# An antibody interface with a Eucalyptus B3 domain

The starting design was an antibody Fv that laid its long CDR-H3 loop alongside a strand of its target, a TF-B3 domain-containing protein from Eucalyptus grandis. All structures and binding outcomes described here were computed, not measured.

Target: MDEERARRVKSSEGANVVVWDADTRSEHRLVFAYWGLSGSYVLKGCWTKEFVQRRGLAEGDEIGIHWDPIVSKFDFSFLHKAN

Starting design: VH: QVQLVQSGAEVKKPGSSVKVSCKASGGTSRNYKIGWVRQAPGQGLEWVGSVVPIYGTANYARKFQGRVTITADKSSNIAYMELTSLRFEDTAVYYCARLPSGIIVVDDDDIDLLLMVWGQGTTVTVSS VL: QSALTQPPSASGSPGQSVTISCTGTYNDILKDEQVSWYQQHAGKVPKLMIFEDSKRPSGVPDRFSGSKSGNTASLTVSGLQAEDEADYYCSSYDETQKILVFGGGTKLTVL

Modelled complex:
């Protein structure tokens, strides 16, 4: 993550990031922010519209999200259907 | 809703040990940590340390390193804080708290659901 | 020695505004870290009032506001009510030690 984006992650508005969905070969925009309450990070924004509704995710489904430093994007993976 | 229920009050002698439990119920997220905060009578809040249950990794405030062990049993959703070589000044209420850990995905409308949740507190009294 | 310094007490009359300060003492911690504020009534568990410097959880009245400038954070309670009488703690995450640090607390008295 470049130096400018790293500073924005700790700002109150966070940093705009791209989440790549390799299964659908699509890019989705979310906000990546530092949450100093516990030293954690959040991906926020239209998560429900961009992934839950679009991909039909249900309670208990297993997904993966990780940062790919080579392309400077997050990768979304659907791993396991709950049933 | 997530609820944290702690074990009951303890009375201990100096030099002994105490182990306080904290059982989480109601939540299904695995991206959290359990922190421990204590408060001596008439005093402020003091962070003791934390554990990330999914990995078993713990972090301790420097003041407690060497005397505290914080663990978690993933199968039961119970975290434990053990404090050894008890001193009179360890008399306090000990709280557990659930906090977000790692990377979490959320809509802006749901952000309050991931905020800190506190247990009811466990009074530990060290007296001779 | 605490990494965050608060005045030990503050007071105001009903309807007034009171501001509680929180200053970093260690490596200017608040310049680079977010601040949170907790309210604690006597005998009760702490309650999160402000996070990310100025954001309120749902259910916290907007008369509670937070701000931060440089190495100093402030909690302002406007329209002071009797129920606001409590202890208030600032808190921040120490990323080096991976722990939360708390200020010493401020006892707010409503006259």
């Amino acid at each position: 993550m470049d130096e400018e984006r790293a500073r924005r992650v700790k700002s109150s508005e966070g940093a705009n990031v791209v989440v790549w969905d390799a299964d659908t070969r699509s890019e989705h925009r979310l906000v990546f922010a530092y949450w100093g309450l516990s030293g954690s990070y959040v991906l926020k924004g239209c998560w429900t519209k961009e992934f839950v509704q679009r991909r039909g995710l249900a309670e208990g489904d297993e997904i993966g999200i990780h940062w790919d430093p080579i392309v400077s994007k997050f990768d979304f993976s659907f791993l396991h259907k709950a049933n | 809703q997530v609820q944290l229920v702690q074990s009951g009050a303890e009375v201990k002698k100096p030099g002994s040990s105490v182990k306080v439990s904290c059982k989480a119920s109601g939540g299904t997220s695995r991206n959290y940590k359990i922190g421990w905060v204590r408060q001596a009578p008439g005093q402020g809040l003091e962070w003791v340390g934390s554990v990330v249950p999914i990995y078993g990794t713990a972090n301790y405030a420097r003041k407690f390193q060497g005397r505290v062990t914080i663990t978690a049993d993933k199968s039961s959703n119970i975290a434990y804080m053990e404090l050894t070589s008890l001193r009179f000044e360890d008399t306090a209420v000990y709280y557990c708290a659930r906090l977000p850990s790692g990377i979490i995905v959320v809509d802006d409308d749901d952000i309050d659901l991931l905020l800190m949740v506190w247990g009811q507190g466990t009074t530990v009294t060290v007296s001779s | 020695q605490s990494a965050l310094t608060q005045p030990p007490s503050a007071s105001g009359s009903p309807g007034q505004s009171v501001t509680i300060s929180c200053t970093g003492t260690y490596n200017d911690i608040l310049k680079d870290e977010q601040v949170s504020w907790y309210q604690q009534h006597a005998g009760k568990v702490p309650k999160l009032m402000i996070f990310e410097d100025s954001k309120r959880p749902s259910g916290v009245p907007d008369r509670f506001s937070g701000s931060k400038s440089g190495n100093t954070a402030s909690l302002t309670v406007s329209g002071l009510q009797a129920e606001d009488e409590a202890d208030y703690y600032c808190s921040s995450y120490d990323e080096t030690q991976k722990i939360l640090v708390f200020g010493g607390g401020t006892k707010l008295t409503v006259l």

HC and LC mark the antibody's heavy and light chains, each numbered sequentially.

HC Gly102, Ile104 and Val106 paired through backbone hydrogen bonds with target Tyr41 and Leu43. Between them, HC Ile103 and Val105 covered a hydrophobic patch of target Phe32, Leu43 and Trp47, while HC Asp107 hydrogen-bonded to target Trp47 and Thr48. Both chains surrounded the target's turn from Trp35 to Gly39.

## The base of CDR-H3 and its surroundings

Round 1 changed HC Leu99 to Tyr and HC Gly102 to Tyr, leaving predicted binding about the same. HC Tyr99 still touched target Ser38, and HC Tyr102 kept the backbone bond to target Tyr41, so that bond did not require glycine. The starting design remained the template, the best design so far and the basis for the next round.

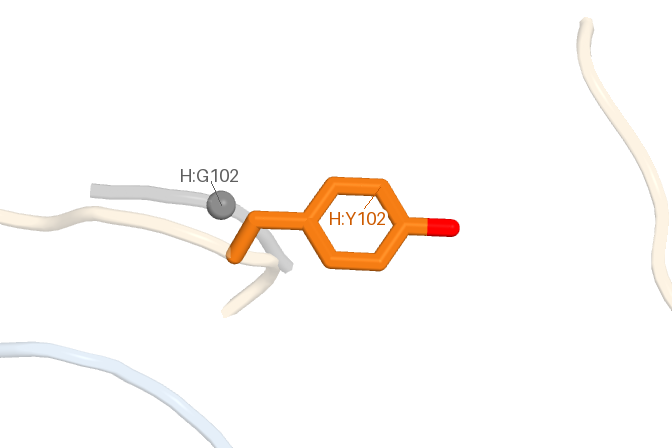
HC Gly102 to Tyr is shown with no target residue near enough to draw; close-ups colour old side chains gray, new ones orange and target residues blue. Each close-up shows one of several predicted models, with close polar atoms joined by dashes; the discussion ignores those that don't recur across predictions.

Round 2 combined HC Gly102 to Leu with HC Asp107 to Glu and ranked far lower. No reliable binding geometry emerged. Glutamate's extra length may have spoiled the bonds to target Trp47 and Thr48, but either substitution could have been responsible.

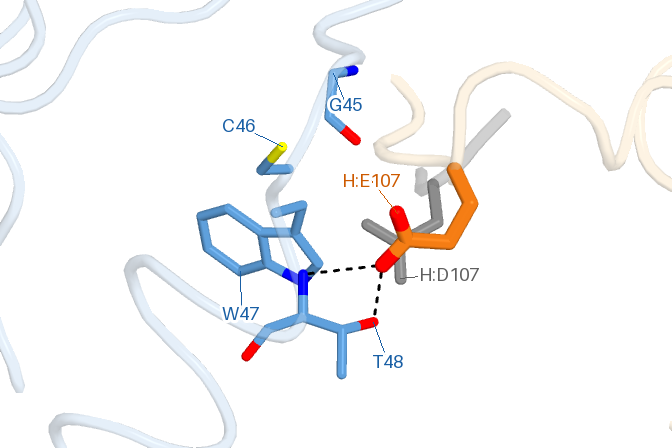
HC Asp107 to Glu is shown beside target Gly45, Cys46, Trp47 and Thr48.

In round 3, HC Gly102 to Leu and LC Gln34 to Ile gave a large predicted loss. The complex again could not be modelled with confidence. The glutamine had hydrogen-bonded to the backbone of target Tyr34 and Gly36, which an isoleucine side chain cannot do.

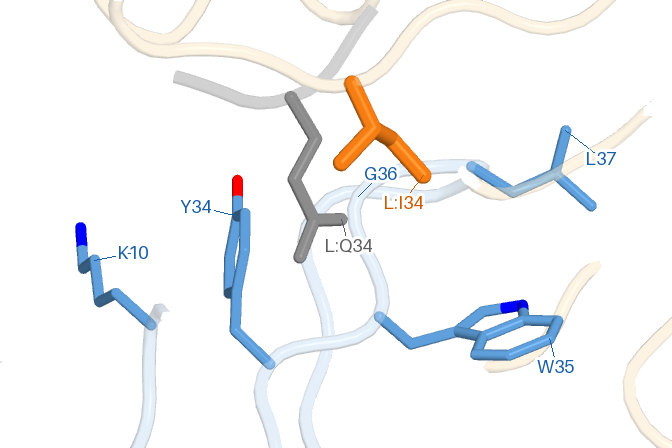
LC Gln34 to Ile is shown near target Tyr34, Trp35 and Gly36.

Round 4, HC Leu114 to Ile with HC Leu115 to Val, left the ranking essentially unchanged. HC Ile114 lost a marginal contact with target Trp35, while HC Val115 touched both target Trp35 and Leu37. These hydrophobic exchanges apparently balanced out and were not retained.

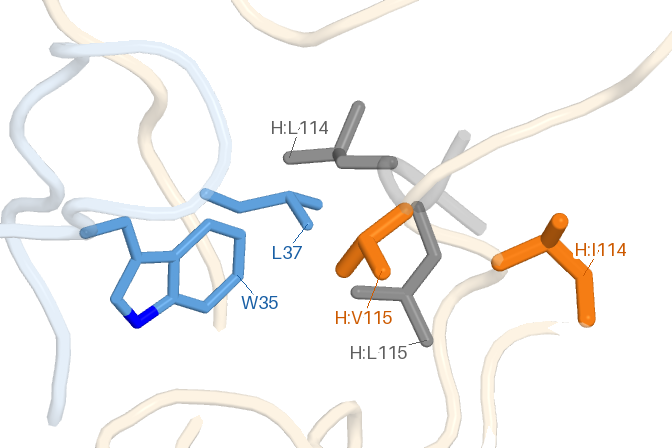
HC Leu114 to Ile and Leu115 to Val are shown with target Trp35 and Leu37.

Round 5 changed HC Leu115 to Tyr and was predicted to strengthen binding. Like leucine, tyrosine rested against target Trp35. Further along, HC Val106 gained contact with target Lys44, and HC Val106 and Asp108 formed hydrogen bonds to the backbone of target Gly45, although some other contacts lapsed. The benefit may therefore have come from the seating of the whole loop. This design became the template.

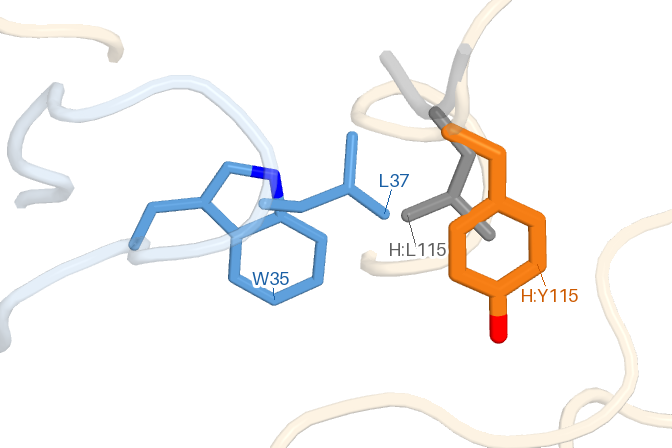
HC Leu115 to Tyr is shown with target Trp35 and Leu37.

In round 6, HC Arg30 to Lys and HC Ser101 to Tyr made little difference to predicted binding. The arginine's salt bridge to target Glu62 disappeared, suggesting it was dispensable, and tyrosine, like serine, only grazed target Ser40. The template stood.

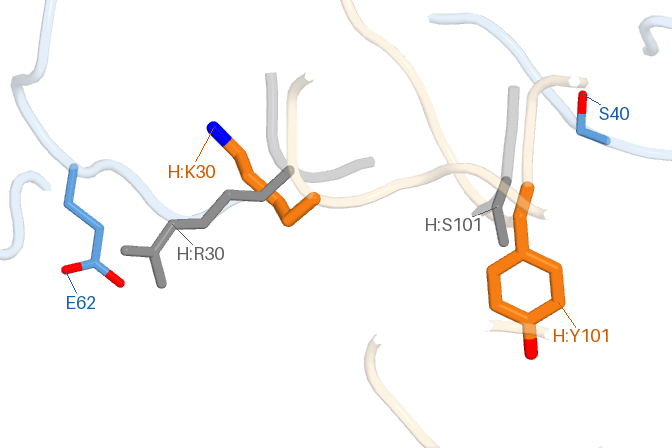
HC Arg30 to Lys and Ser101 to Tyr are shown with target Ser40 and Glu62.

With HC Leu99 to Arg and HC Ile104 to Thr in round 7, predicted binding was much weaker. Both positions kept their contacts, but hydrogen bonds from HC Lys33 to target Ser38 and from LC Gln34 to target Tyr34 vanished, as did contact between HC Met116 and target Leu37. Arginine may have disturbed the fit around the turn, though threonine's polarity could also have mattered.

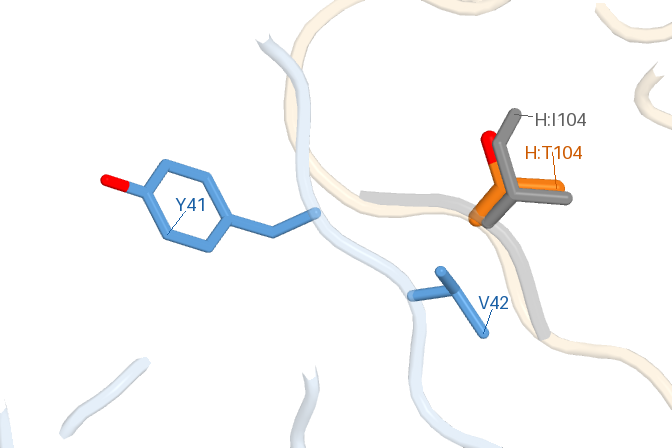
HC Ile104 to Thr is shown beside target Tyr41 and Val42.

Round 8 changed HC Tyr115 to Glu and ranked about level with the template. This position lost its contact with target Trp35, while LC Glu95 gained a possibly compensating salt bridge to target Lys10. An aromatic ring thus seemed inessential here, although tyrosine stayed in the template.

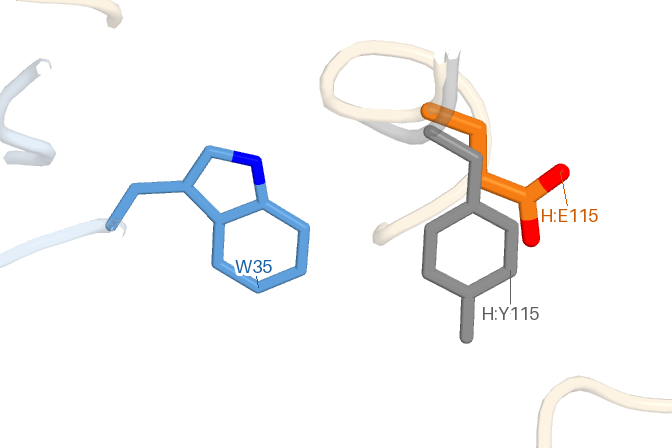
HC Tyr115 to Glu is shown beside target Trp35.

## The paired strand and the CDR-L1 edge

Round 9, HC Ile103 to Trp, was predicted to weaken binding. Isoleucine had nestled against target Phe32 and Leu43. Tryptophan kept the latter and reached target Tyr41, Ile65 and Phe74, but lost the phenylalanine; the HC Arg30 salt bridge also went. Shape probably mattered more than the extent of contact.

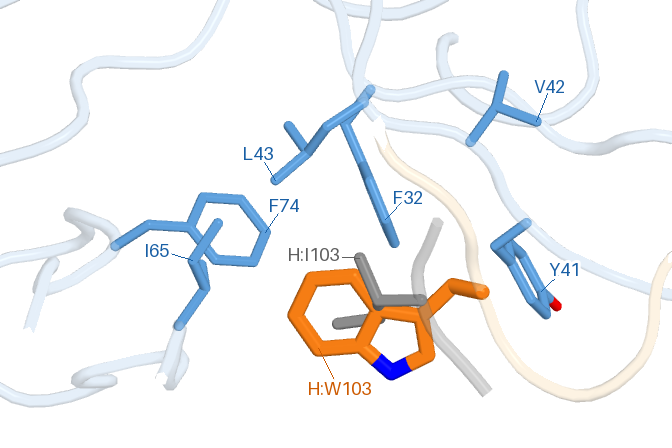
HC Ile103 to Trp is shown among target Phe32, Tyr41, Leu43, Ile65 and Phe74.

Round 10 paired HC Ile104 to Val with HC Asp108 to Trp and ranked higher. Valine preserved the strand pairing. Tryptophan gave up aspartate's side-chain bond to target Gly45 but kept the backbone bond and spread onto target Val31 and Lys44. Added nonpolar contact was a plausible cause, although neither substitution was tested alone. Both entered the template.

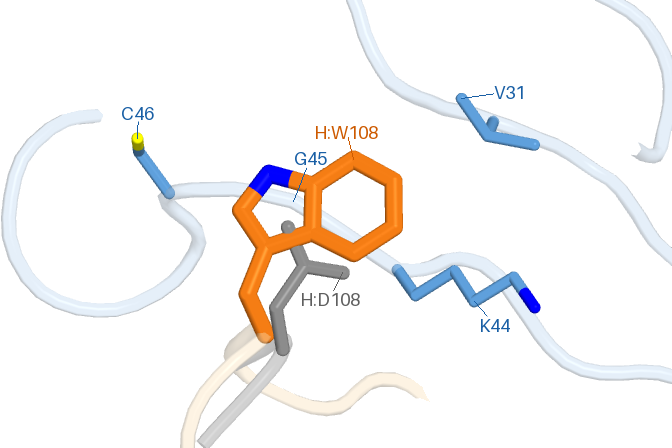
HC Asp108 to Trp is shown with target Val31, Lys44 and Gly45.

In round 11, HC Gly102 to Leu and LC Glu33 to Tyr produced a large predicted loss. The glutamate had hydrogen-bonded to target Tyr34, but no dependable structure showed what replaced that bond. Every design with HC Leu102 had behaved this way, casting suspicion on leucine without isolating it. Size alone could not explain this, since tyrosine had been tolerated there.

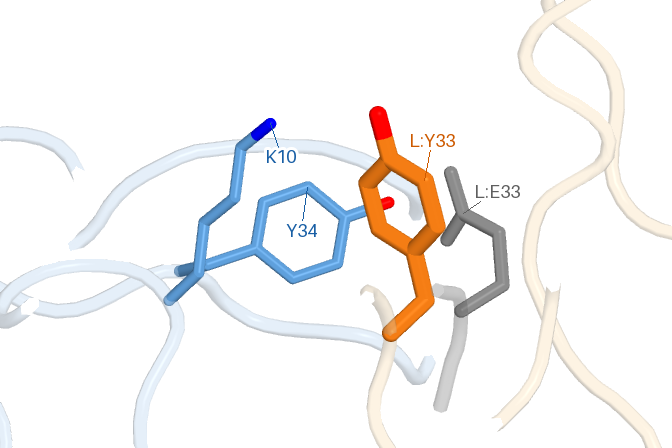
LC Glu33 to Tyr is shown with target Lys10 and Tyr34.

Round 12 changed HC Val105 to Ala and HC Val106 to Ile, and the design was predicted to bind more tightly. Alanine kept contact with target Trp47 but no longer reached target Leu43. Isoleucine retained the backbone bonds and the contact with target Lys44 while adding target Val42, perhaps through its extra carbon. Both substitutions were carried forward.

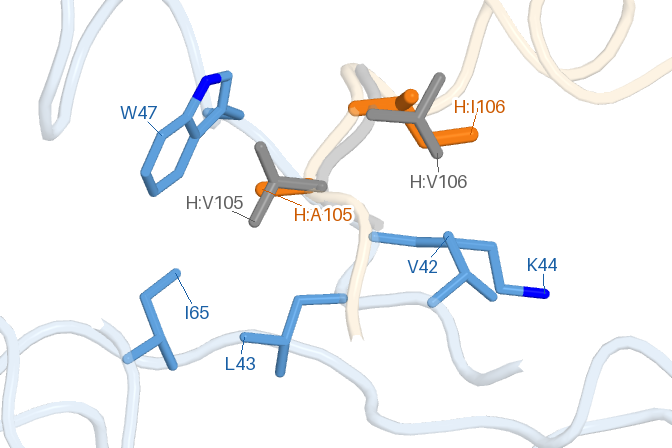
HC Val105 to Ala and Val106 to Ile are shown with target Val42, Leu43, Lys44 and Trp47.

## The flanks of the paired strand

Round 13, HC Asp107 to Tyr with LC Gln34 to His, ranked far lower. Aspartate had bonded to the backbone of target Trp47 and Thr48 at the start of a helical segment, where exposed amide groups typically suit a small carboxylate. Tyrosine merely leaned on target Cys46. Histidine also lost glutamine's bond to target Gly36, so both sites may have contributed.

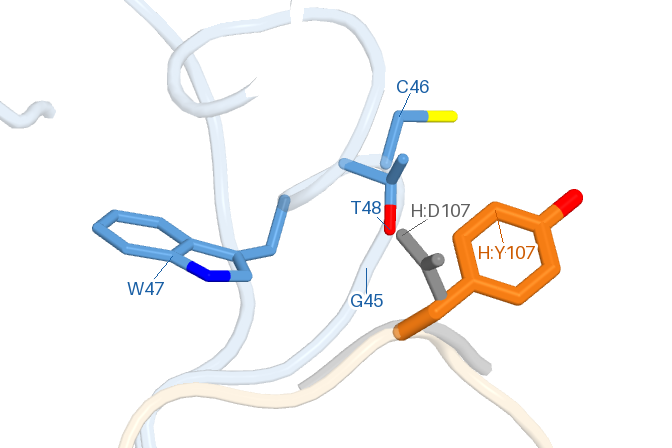
HC Asp107 to Tyr is shown beside target Cys46, Trp47 and Thr48.

In round 14, HC Asp107 to Tyr and LC Ser36 to Phe were predicted to weaken binding greatly. Phenylalanine covered target Trp35, Gly36 and Leu37, where serine had hardly reached, although LC Leu48 lost contact with target Leu37. Tyrosine again forfeited aspartate's hydrogen bonds, the likeliest common cause in these two rounds.

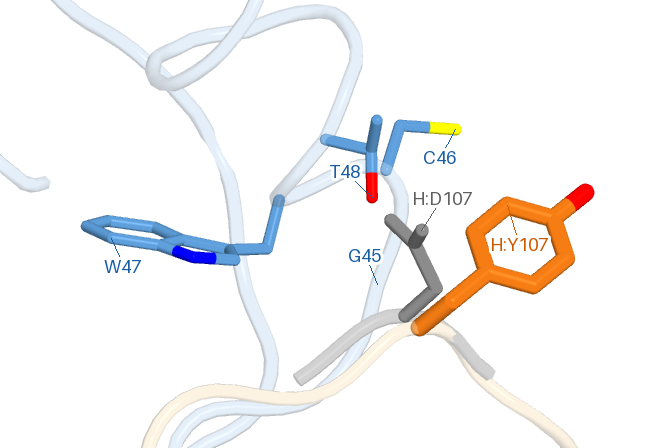
HC Asp107 to Tyr is shown with target Gly45 through Thr48.

After round 15 changed HC Gly102 to Asn and HC Tyr115 to Gly, predicted binding was much weaker. Asparagine lost the backbone bond to target Tyr41, and HC Gly115 only brushed target Trp35 and Leu37. HC Ile106 also lost contact with target Val42. Frayed strand pairing, a more flexible loop base, or both may have outweighed the contacts gained elsewhere.

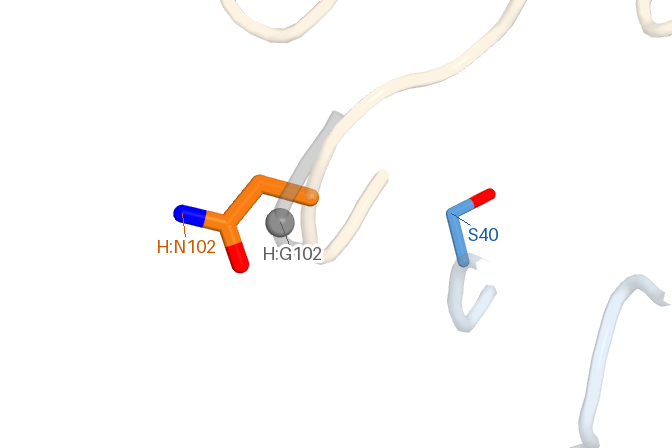
HC Gly102 to Asn is shown beside target Ser40.

Round 16, HC Val104 to Lys with HC Trp108 to Asp, gave a predicted loss. Lysine maintained the backbone pairing. Aspartate regained its side-chain bond to target Gly45 but left target Val31 and Lys44, and HC Ile106 drew away from target Val42 and Lys44. This fitted a benefit from tryptophan's broad surface, though the lysine may have carried its own cost.

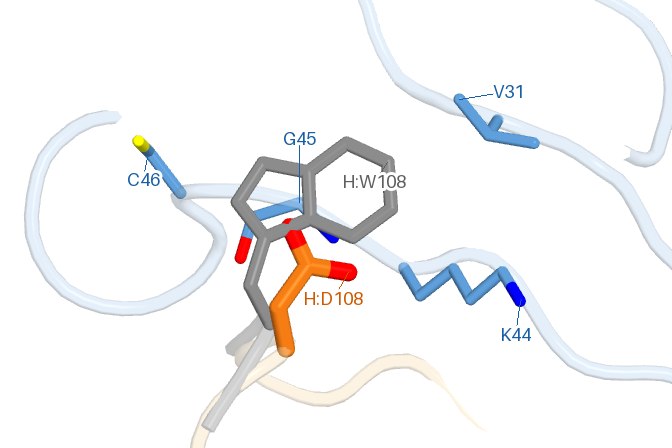
HC Trp108 to Asp is shown with target Val31, Lys44 and Gly45.

## The whole interface

The best design was the template from round 12, which ranked far higher than the start. It carried HC Ile104 to Val, Val105 to Ala, Val106 to Ile, Asp108 to Trp and Leu115 to Tyr, with the LC unchanged.

Final design: VH: QVQLVQSGAEVKKPGSSVKVSCKASGGTSRNYKIGWVRQAPGQGLEWVGSVVPIYGTANYARKFQGRVTITADKSSNIAYMELTSLRFEDTAVYYCARLPSGIVAIDWDDIDLLYMVWGQGTTVTVSS VL: QSALTQPPSASGSPGQSVTISCTGTYNDILKDEQVSWYQQHAGKVPKLMIFEDSKRPSGVPDRFSGSKSGNTASLTVSGLQAEDEADYYCSSYDETQKILVFGGGTKLTVL

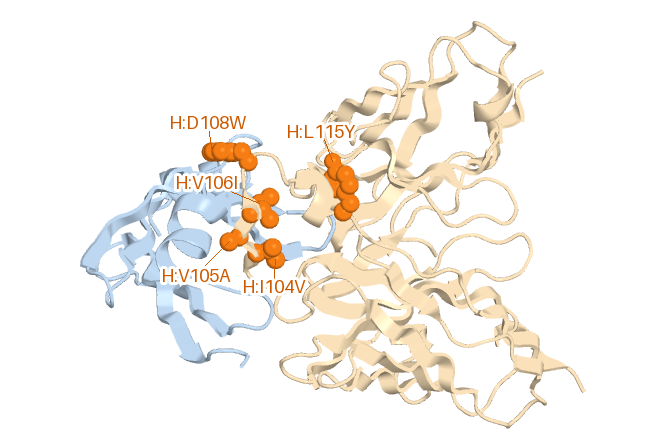
The final complex is shown with the target pale blue, the binder pale orange and the side chains that differ from the start as orange spheres.

The predictions favored a CDR-H3 whose backbone paired with target Tyr41, Leu43 and Gly45 and whose side chains were largely nonpolar: HC Ile103 against target Phe32 and Leu43, HC Ile106 over target Val42 and Lys44, and HC Trp108 reaching target Val31. Smaller residues sufficed at HC Val104 and Ala105, while HC Tyr115 outranked leucine beside target Trp35. They also favored keeping the polar side chains that bonded to the target's backbone, chiefly HC Asp107 at the helix start and probably LC Gln34 at the turn.

The clearest substitution to avoid was tryptophan at HC 103, which ranked lower on its own. Leucine or asparagine at HC 102, glutamate or tyrosine at HC 107, arginine at HC 99, threonine or lysine at HC 104, and replacements of LC Gln34 all accompanied predicted losses, but only in pairs, so their individual costs remained uncertain.